Target, spermidine N(1)-acetyltransferase from Chloroflexota: MTINGTRIRLRRIERSDIPTFVRWFNDPEVRQGLLMYLPMSLAGEEKWFEHQVETDRLIFGIETLAGQLIGNLGIEPVDWKNRNAEIGIVIGEKEYWNQGYGTEAIVTVLRFMFTEMNLHRVMLRVFDFNHRAQRCYEKCGFVLEGRLRQSFYHQGQYCDELVMGLLRDDYLKDHPLA

Starting design, a 70-residue minibinder: NQEIRARSNYYRALFSLYNFRLMLYNMIVDSGGDSARDQELMRQLEELMEETMREMEEVMRMIEEVIAAQ

This is the structural model for those sequences.
Amino acid sequence: MTINGTRIRLRRIERSDIPTFVRWFNDPEVRQGLLMYLPMSLAGEEKWFEHQVETDRLIFGIETLAGQLIGNLGIEPVDWKNRNAEIGIVIGEKEYWNQGYGTEAIVTVLRFMFTEMNLHRVMLRVFDFNHRAQRCYEKCGFVLEGRLRQSFYHQGQYCDELVMGLLRDDYLKDHPLA
Amino acid sequence: NQEIRARSNYYRALFSLYNFRLMLYNMIVDSGGDSARDQELMRQLEELMEETMREMEEVMRMIEEVIAAQ
């Protein structure tokens, strides 16, 4: 399954990606992003324990049109009752930071989630000190919904998490179907 | 307790990272995993998973200490 953007495509993770992931795991700045963007919801974690990590999570590689893997994007196990899902993204290649690739990947997956998966709502979490990512998500149409005070312990400090959400109707208003 | 909750969230993040690395490891195993390159990647992933497990154990001890201090 491949989902095409303008300068990137989202595709399934392939075995050939593993050396790149290992390099990212050994980079503290990239590893920190991976910690934030993996499933942390209580409901998702409970399914993992109860069902031995049988999951309908979608994990995509973010690939440039030239074929370079530059990041990954995950969709948490979907809450089909409420048609609600959480996403997480990391750009693992630092030369691609701050050049709109993250924003494009998010807009690309949102199109898939709201049109092909018929979701009602998409959400994400972001550290309160990550102002660049917050602005990126605001440009994608995400709206601040709350602050979880001191909800995450990391690197000897308690950090706040911001919860941001986007509704299908608001997304389609800004990104109409042709 | 907010401190316990915050540390538990970090523990869960580590657990998720561990499982992602295990998924990659299993992709190699499921495809045969017998080349020299495959064996080296499996070794690196095992080392990363062991590092994560040690950190998870440390975080759990810290949580237990907070509970005991209450």

The binder met the target with two helices. The start of helix 1 lay against a target segment running from Arg149 to Tyr158, which offered backbone hydrogen bonds and the rings of Phe152, Tyr153 and Tyr158. The helix then crossed a hydrophobic surface that included target Leu35, Phe25, Phe21 and Ile18. Helix 2 covered target Val22 and formed salt bridges with target Arg15 and Arg31.

All structures and outcomes here were computational predictions, not laboratory measurements. Each round introduced replacements into the template, meaning the best design up to that point.

## Round 1: I28W/L48M

For binding to the target, I28W/L48M was predicted to be detrimental. Binder Trp28 kept the contact of Ile28 with target Ile18 and added Arg15, while binder Met48 kept target Phe25 and added Val22. However, binder Met27 lost target Arg15 and binder Leu41 lost target Ile18, suggesting that the new side chains displaced their neighbours. The template was retained.

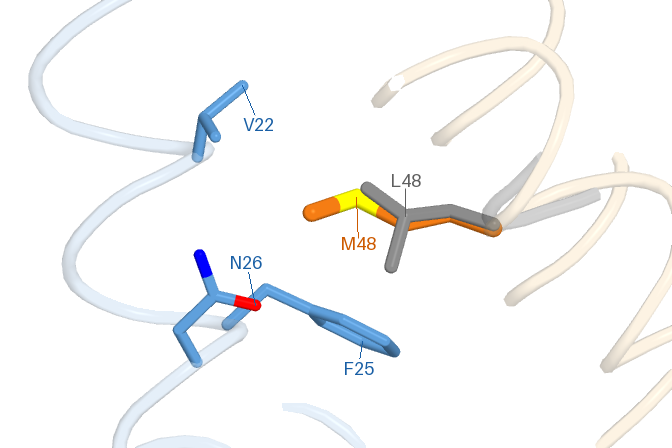
L48M near target Val22, Phe25 and Asn26, with the old side chain in gray, the new one in orange and target residues in blue. Only one of the repeated predictions is pictured each time, with dashes for its possible hydrogen bonds; the text follows the consensus of the predictions, so the two can differ.

## Round 2: S31E

When S31E was introduced into the template, predicted binding was essentially unchanged. Binder Ser31 had hydrogen-bonded to target Arg15, whereas Glu31 made a salt bridge and a backbone hydrogen bond with it. The extra charge may have added little because binder Asp38 already paired with that arginine. Ser31 stayed.

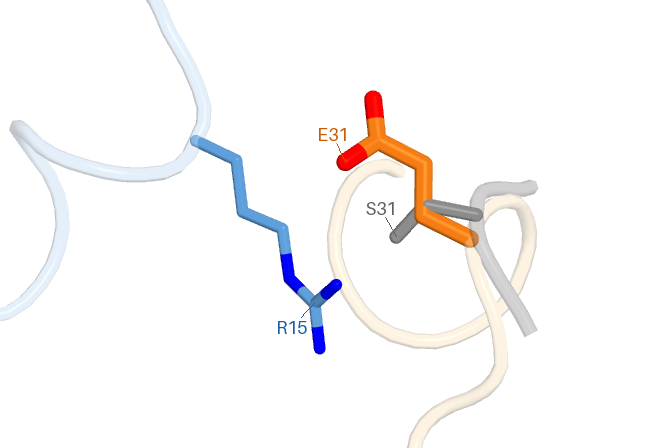
S31E beside target Arg15.

## Round 3: N9F/L14S

The sequence containing N9F/L14S was predicted to bind far more loosely and was discarded. Binder Asn9 had hydrogen-bonded to the backbone of target Ser151 and rested against Phe152, while binder Leu14 covered target Leu35. The variant could not be placed reliably. Phenylalanine's side chain cannot supply that bond and serine offers little hydrophobic surface, so either replacement could have been responsible.

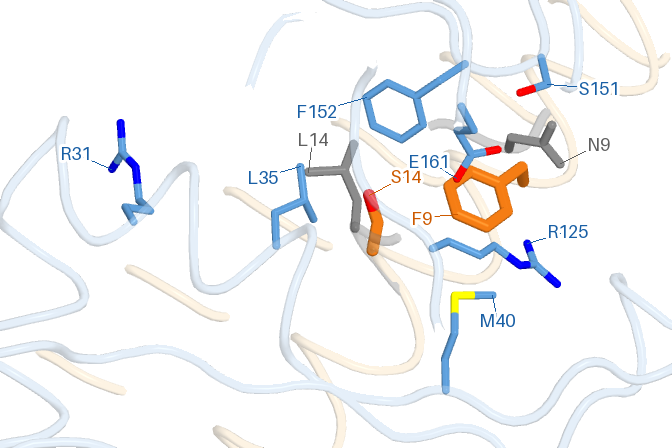
N9F/L14S among target residues including Leu35, Ser151 and Phe152.

## Round 4: A6F/R7M

With A6F/R7M, the design ranked far below the template in predicted binding and was dropped. Binder Ala6 had nestled among target Ser151, Phe152 and Tyr158, and binder Arg7 had touched target Tyr153 and hydrogen-bonded to Tyr158. No dependable arrangement emerged for the variant. A phenyl ring plausibly overfilled the alanine's niche, although this was not tested alone.

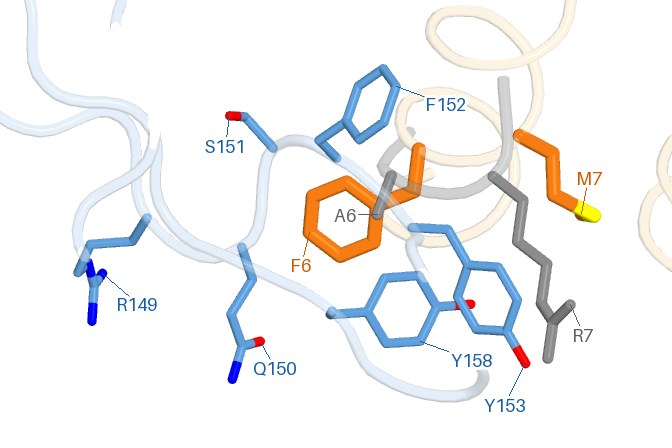
A6F/R7M beside target Arg149 to Tyr153 and Tyr158.

## Round 5: Q2N/D38S

Judged against the template, the Q2N/D38S variant's predicted hold was far looser. Binder Gln2 had hydrogen-bonded to the backbone of target Arg149 and Gln150, and binder Asp38 had paired with target Arg15. A shorter amide and a missing charge may have weakened both ends of the interface, but the variant's position was too uncertain to tell. Neither replacement was kept.

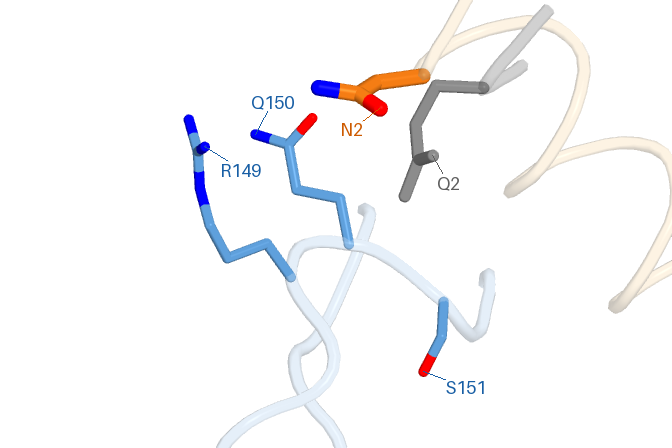
Q2N near target Arg149, Gln150 and Ser151.

## Round 6: N9M/D38E

For predicted binding, N9M/D38E was strongly detrimental, and the template stood. The modelled complex was unreliable, leaving the new contacts unknown. Binder Glu38 preserved the charge that had faced target Arg15, whereas binder Met9 lacked the amide that had bonded to target Ser151. Position 9 was thus the likelier cause, though the longer acid could also have contributed.

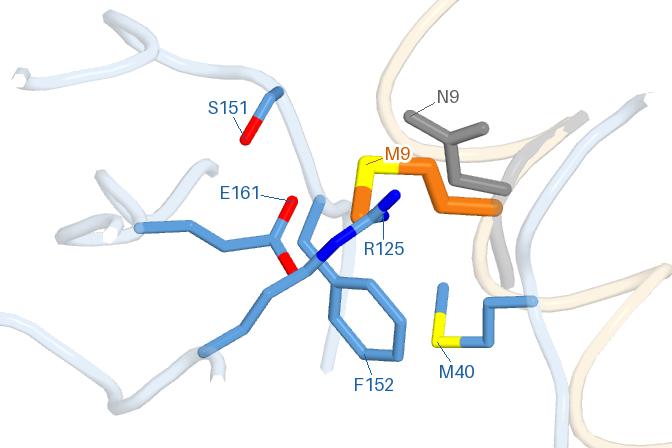
N9M laid onto the earlier design's pose, near target Met40, Ser151 and Phe152.

## Round 7: Y10M

Introducing Y10M into the template improved predicted binding. Binder Tyr10 had lain against target Phe152 and Tyr153; Met10 kept Phe152 and reached Leu35 instead of Tyr153. A flexible, nonpolar chain may have fitted between the target's helix and strand better than a rigid phenol ring. This variant became the template.

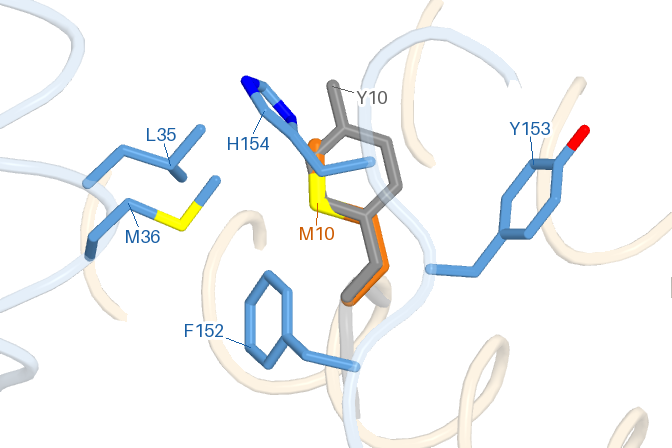
Y10M among target Leu35, Met36, Phe152, Tyr153 and His154.

## Round 8: N9L/E55W

The sequence containing N9L/E55W was computed to bind much more loosely and was rejected. It had no trustworthy placement on the target. Leucine resembles asparagine in size but could not reproduce the side-chain bond to target Ser151, and tryptophan could not replace the salt bridge from binder Glu55 to target Arg31. Either polar loss might have mattered.

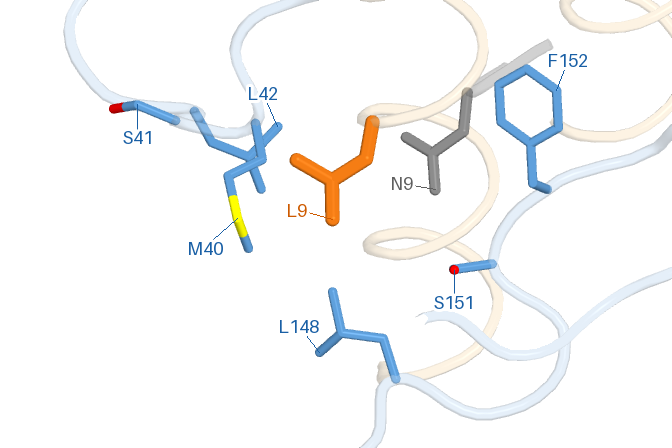
N9L with target residues including Met40, Ser151 and Phe152.

## Round 9: L14M

With L14M, the design was predicted to rank below the template as a binder. Binder Met14 touched target Leu35 just as leucine had, but binder Ser16 lost target Pro39 and binder Leu17 lost target Phe25. The branched leucine may have seated this stretch of helix better, and it was retained.

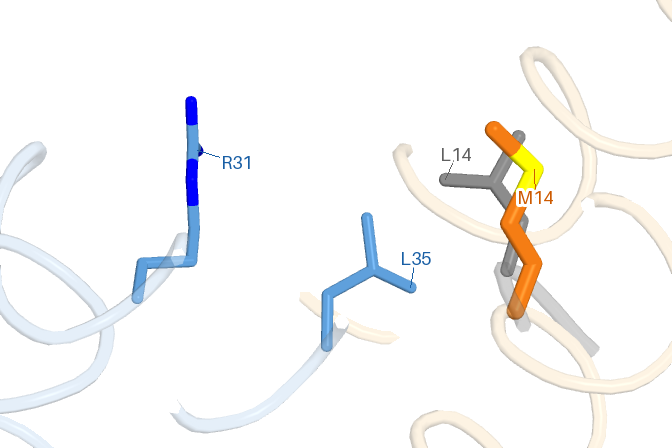
L14M near target Arg31 and Leu35.

## Round 10: S16L/L45I

Compared with the template, the S16L/L45I variant had a far looser modelled hold and was set aside. Binder Ser16 had touched target Pro39 and Met40, whereas Leu16 met Leu38, Met40 and Trp48. Binder Leu45 had covered target Val22 and Phe25, but Ile45 only grazed Ile18 and Val22. Binder Met10, Ala13 and Leu14 all lost target Leu35, suggesting that added bulk at 16, altered branching at 45 or both had shifted the helices.

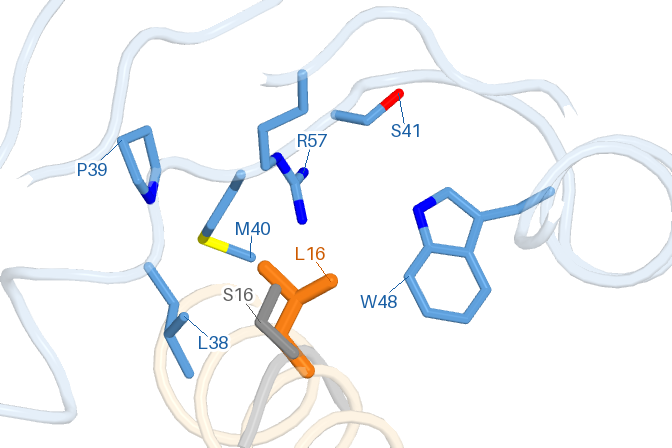
S16L with target residues including Leu38, Pro39, Met40 and Trp48.

## Round 11: E3Y/L22W

For binding to the target, E3Y/L22W was computed to be detrimental and was not adopted. Binder Tyr3 still lay against target Tyr158 but lacked the hydrogen bond made by Glu3. Binder position 22 had no consistent target contact before or after, which made the lost bond the more evident, though unproven, explanation.

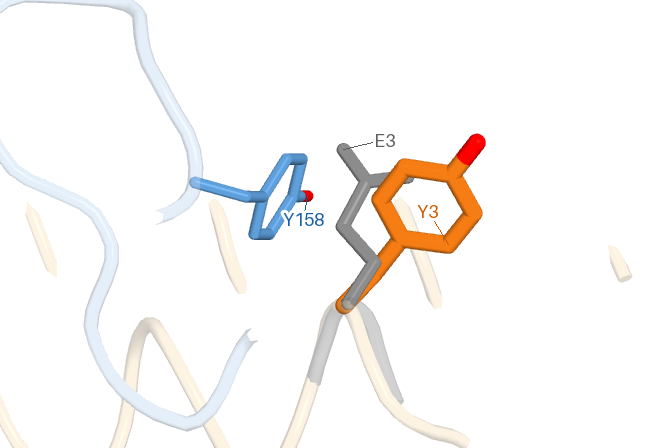
E3Y beside target Tyr158.

## Round 12: A6Q/L22M

When A6Q/L22M was introduced, predicted binding was weakened. Binder Gln6 hydrogen-bonded to the backbone of target Gln150 but gave up alanine's contact with Phe152 and its backbone bond with Tyr153. Binder Glu3 and Arg7 also lost target Tyr158 and Tyr153, respectively, while binder Met22 made no lasting contact. The larger residue at 6 probably pushed the helix off the strand. The template was unchanged.

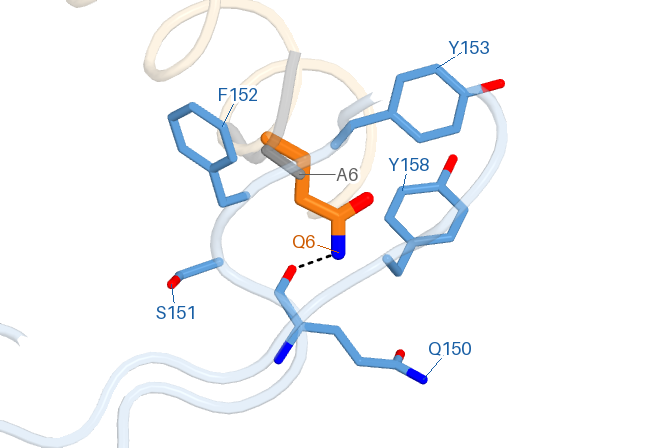
A6Q beside target Gln150 to Tyr153 and Tyr158.

## Round 13: M27V

The sequence containing M27V was predicted to bind more loosely. Binder Met27 had extended across target Ile13, Glu14 and Arg15, whereas Val27 touched Arg15 and Ile18. Valine was apparently too short to reach the target loop, and it is generally less favorable in helices. Met27 was kept.

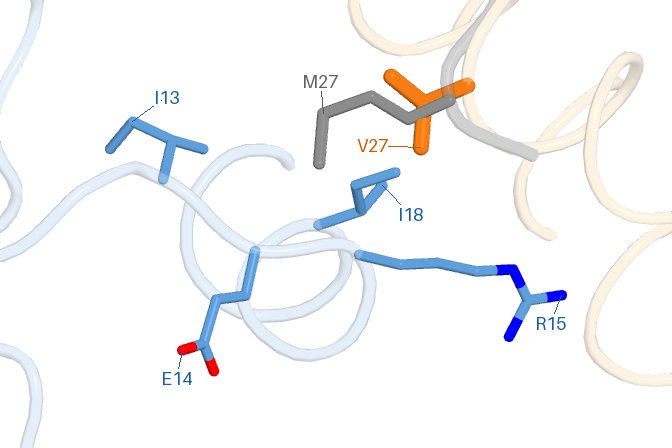
M27V near target Ile13, Glu14, Arg15 and Ile18.

## Round 14: R7L

With R7L, the design ranked alongside the template in predicted binding and was not carried forward. Binder Leu7 lay against target Tyr153 as arginine had, suggesting that this contact needed no charge. Binder Met10 gained target Tyr153, perhaps offset by contacts lost further along the helix with target Pro39, Phe25 and Ile13.

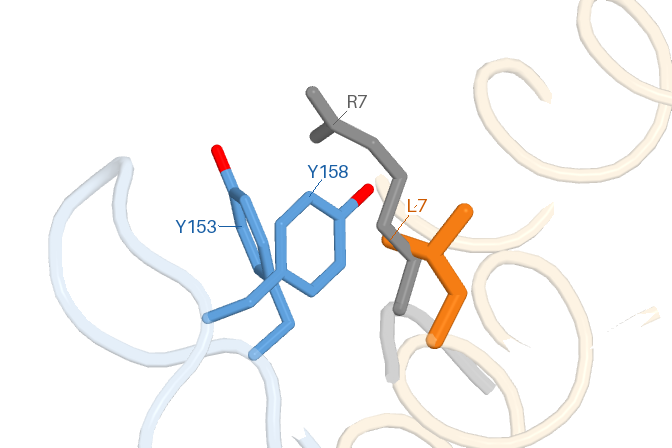
R7L near target Tyr153 and Tyr158.

## Round 15: R7L/F15L

Judged against the template, the R7L/F15L variant's predicted hold was firmer, and it became the new template. Binder Leu7 and Met10 again touched target Tyr153. Binder Phe15 had contacted target Phe49, whereas Leu15 had no persistent partner. Since R7L alone was neutral, the gain pointed to F15L, at least alongside Leu7. The contacts did not explain why giving up the ring helped.

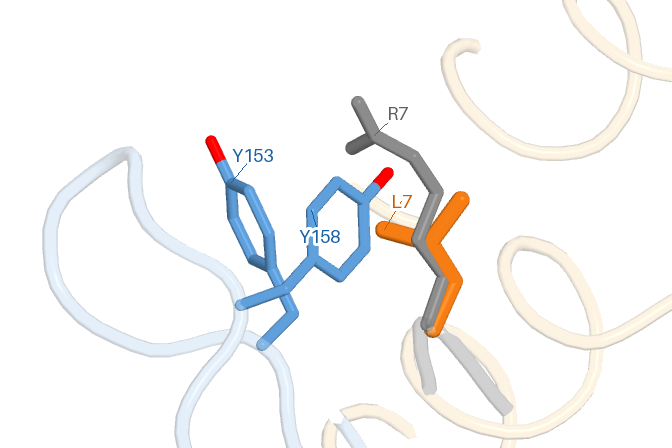
R7L in the R7L/F15L variant, near target Tyr153 and Tyr158.

## Round 16: E3W

For predicted binding, E3W was detrimental, so Glu3 remained. Binder Trp3 rested on target Tyr158 without glutamate's hydrogen bond, and binder Gln2 shifted its bond from the backbone of target Gln150 to the side chain. As with E3Y, aromatic contact seemed a poor substitute for the polar interaction.

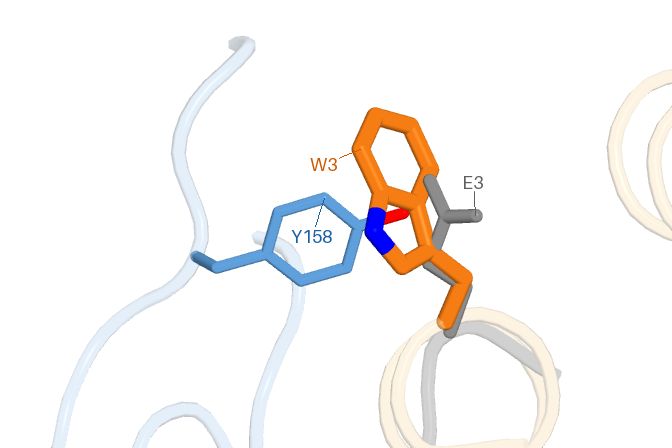
E3W beside target Tyr158.

## Round 17: R21Q/I67E

When R21Q/I67E was introduced, predicted binding improved, and both replacements were kept. Binder Gln21 preserved the contact of Arg21 with target Phe25 while removing a positive charge near target Arg31. That arginine gained a contact with binder Leu17 and a hydrogen bond with binder Thr52. Binder position 67 did not steadily engage the target in either form. Relief of repulsion was therefore the likelier explanation, although neither replacement was tested alone.

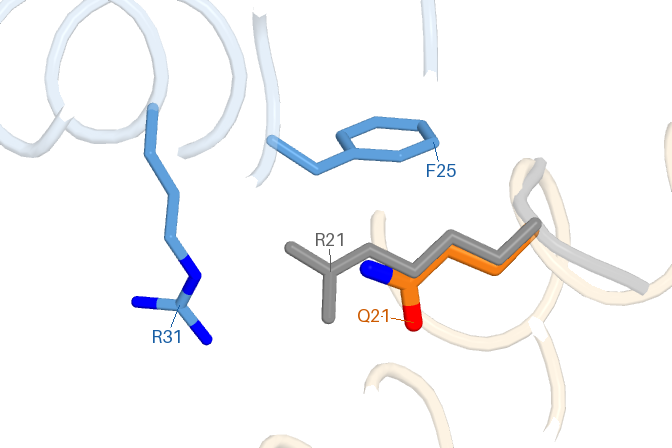
R21Q near target Phe25 and Arg31.

## The final design

The best design carried R7L/Y10M/F15L/R21Q/I67E. It ranked far above the starting design in predicted binding, and its interface was modelled with confidence.

Final sequence: NQEIRALSNMYRALLSLYNFQLMLYNMIVDSGGDSARDQELMRQLEELMEETMREMEEVMRMIEEVEAAQ

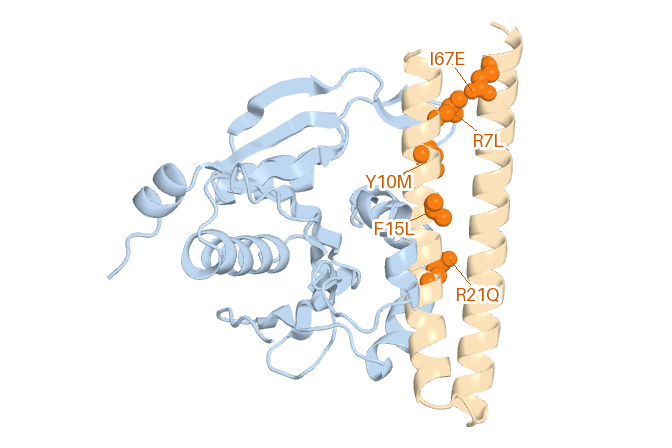
The whole final complex, with the target in pale blue, the binder in pale orange and side chains that differ from the start as orange spheres.

## What the predictions favored

Along the target segment from Arg149 to Tyr158, the predictions favored hydrogen-bonding side chains at binder Gln2, Glu3 and Asn9, with a small residue at position 6. Aromatic residues at 3 fared worse, as did every variant that enlarged Ala6, shortened Gln2 or made position 9 hydrophobic, although those always carried a second replacement.

Across the hydrophobic surface, fit appeared to matter more than bulk. The favored binder had Met10 and Leu14 on target Leu35, with Leu17, Phe20, Leu24, Leu45 and Leu48 of the binder around target Phe25, and a long Met27 reaching target Glu14 and Arg15. Leucines at binder positions 7 and 15 were favored together. Variants with larger residues at 16 or 28, again in paired replacements, lost neighbouring contacts and ranked lower.

Near the target's arginines, the best design kept binder Asp38 opposite target Arg15 and binder Glu55 opposite target Arg31, with a neutral residue at 21; another acid at binder position 31 brought no clear gain. Overall, the predictions favored avoiding positive charge beside target Arg31, crowding at the target strand, and the exchange of hydrogen bonds for hydrophobic bulk.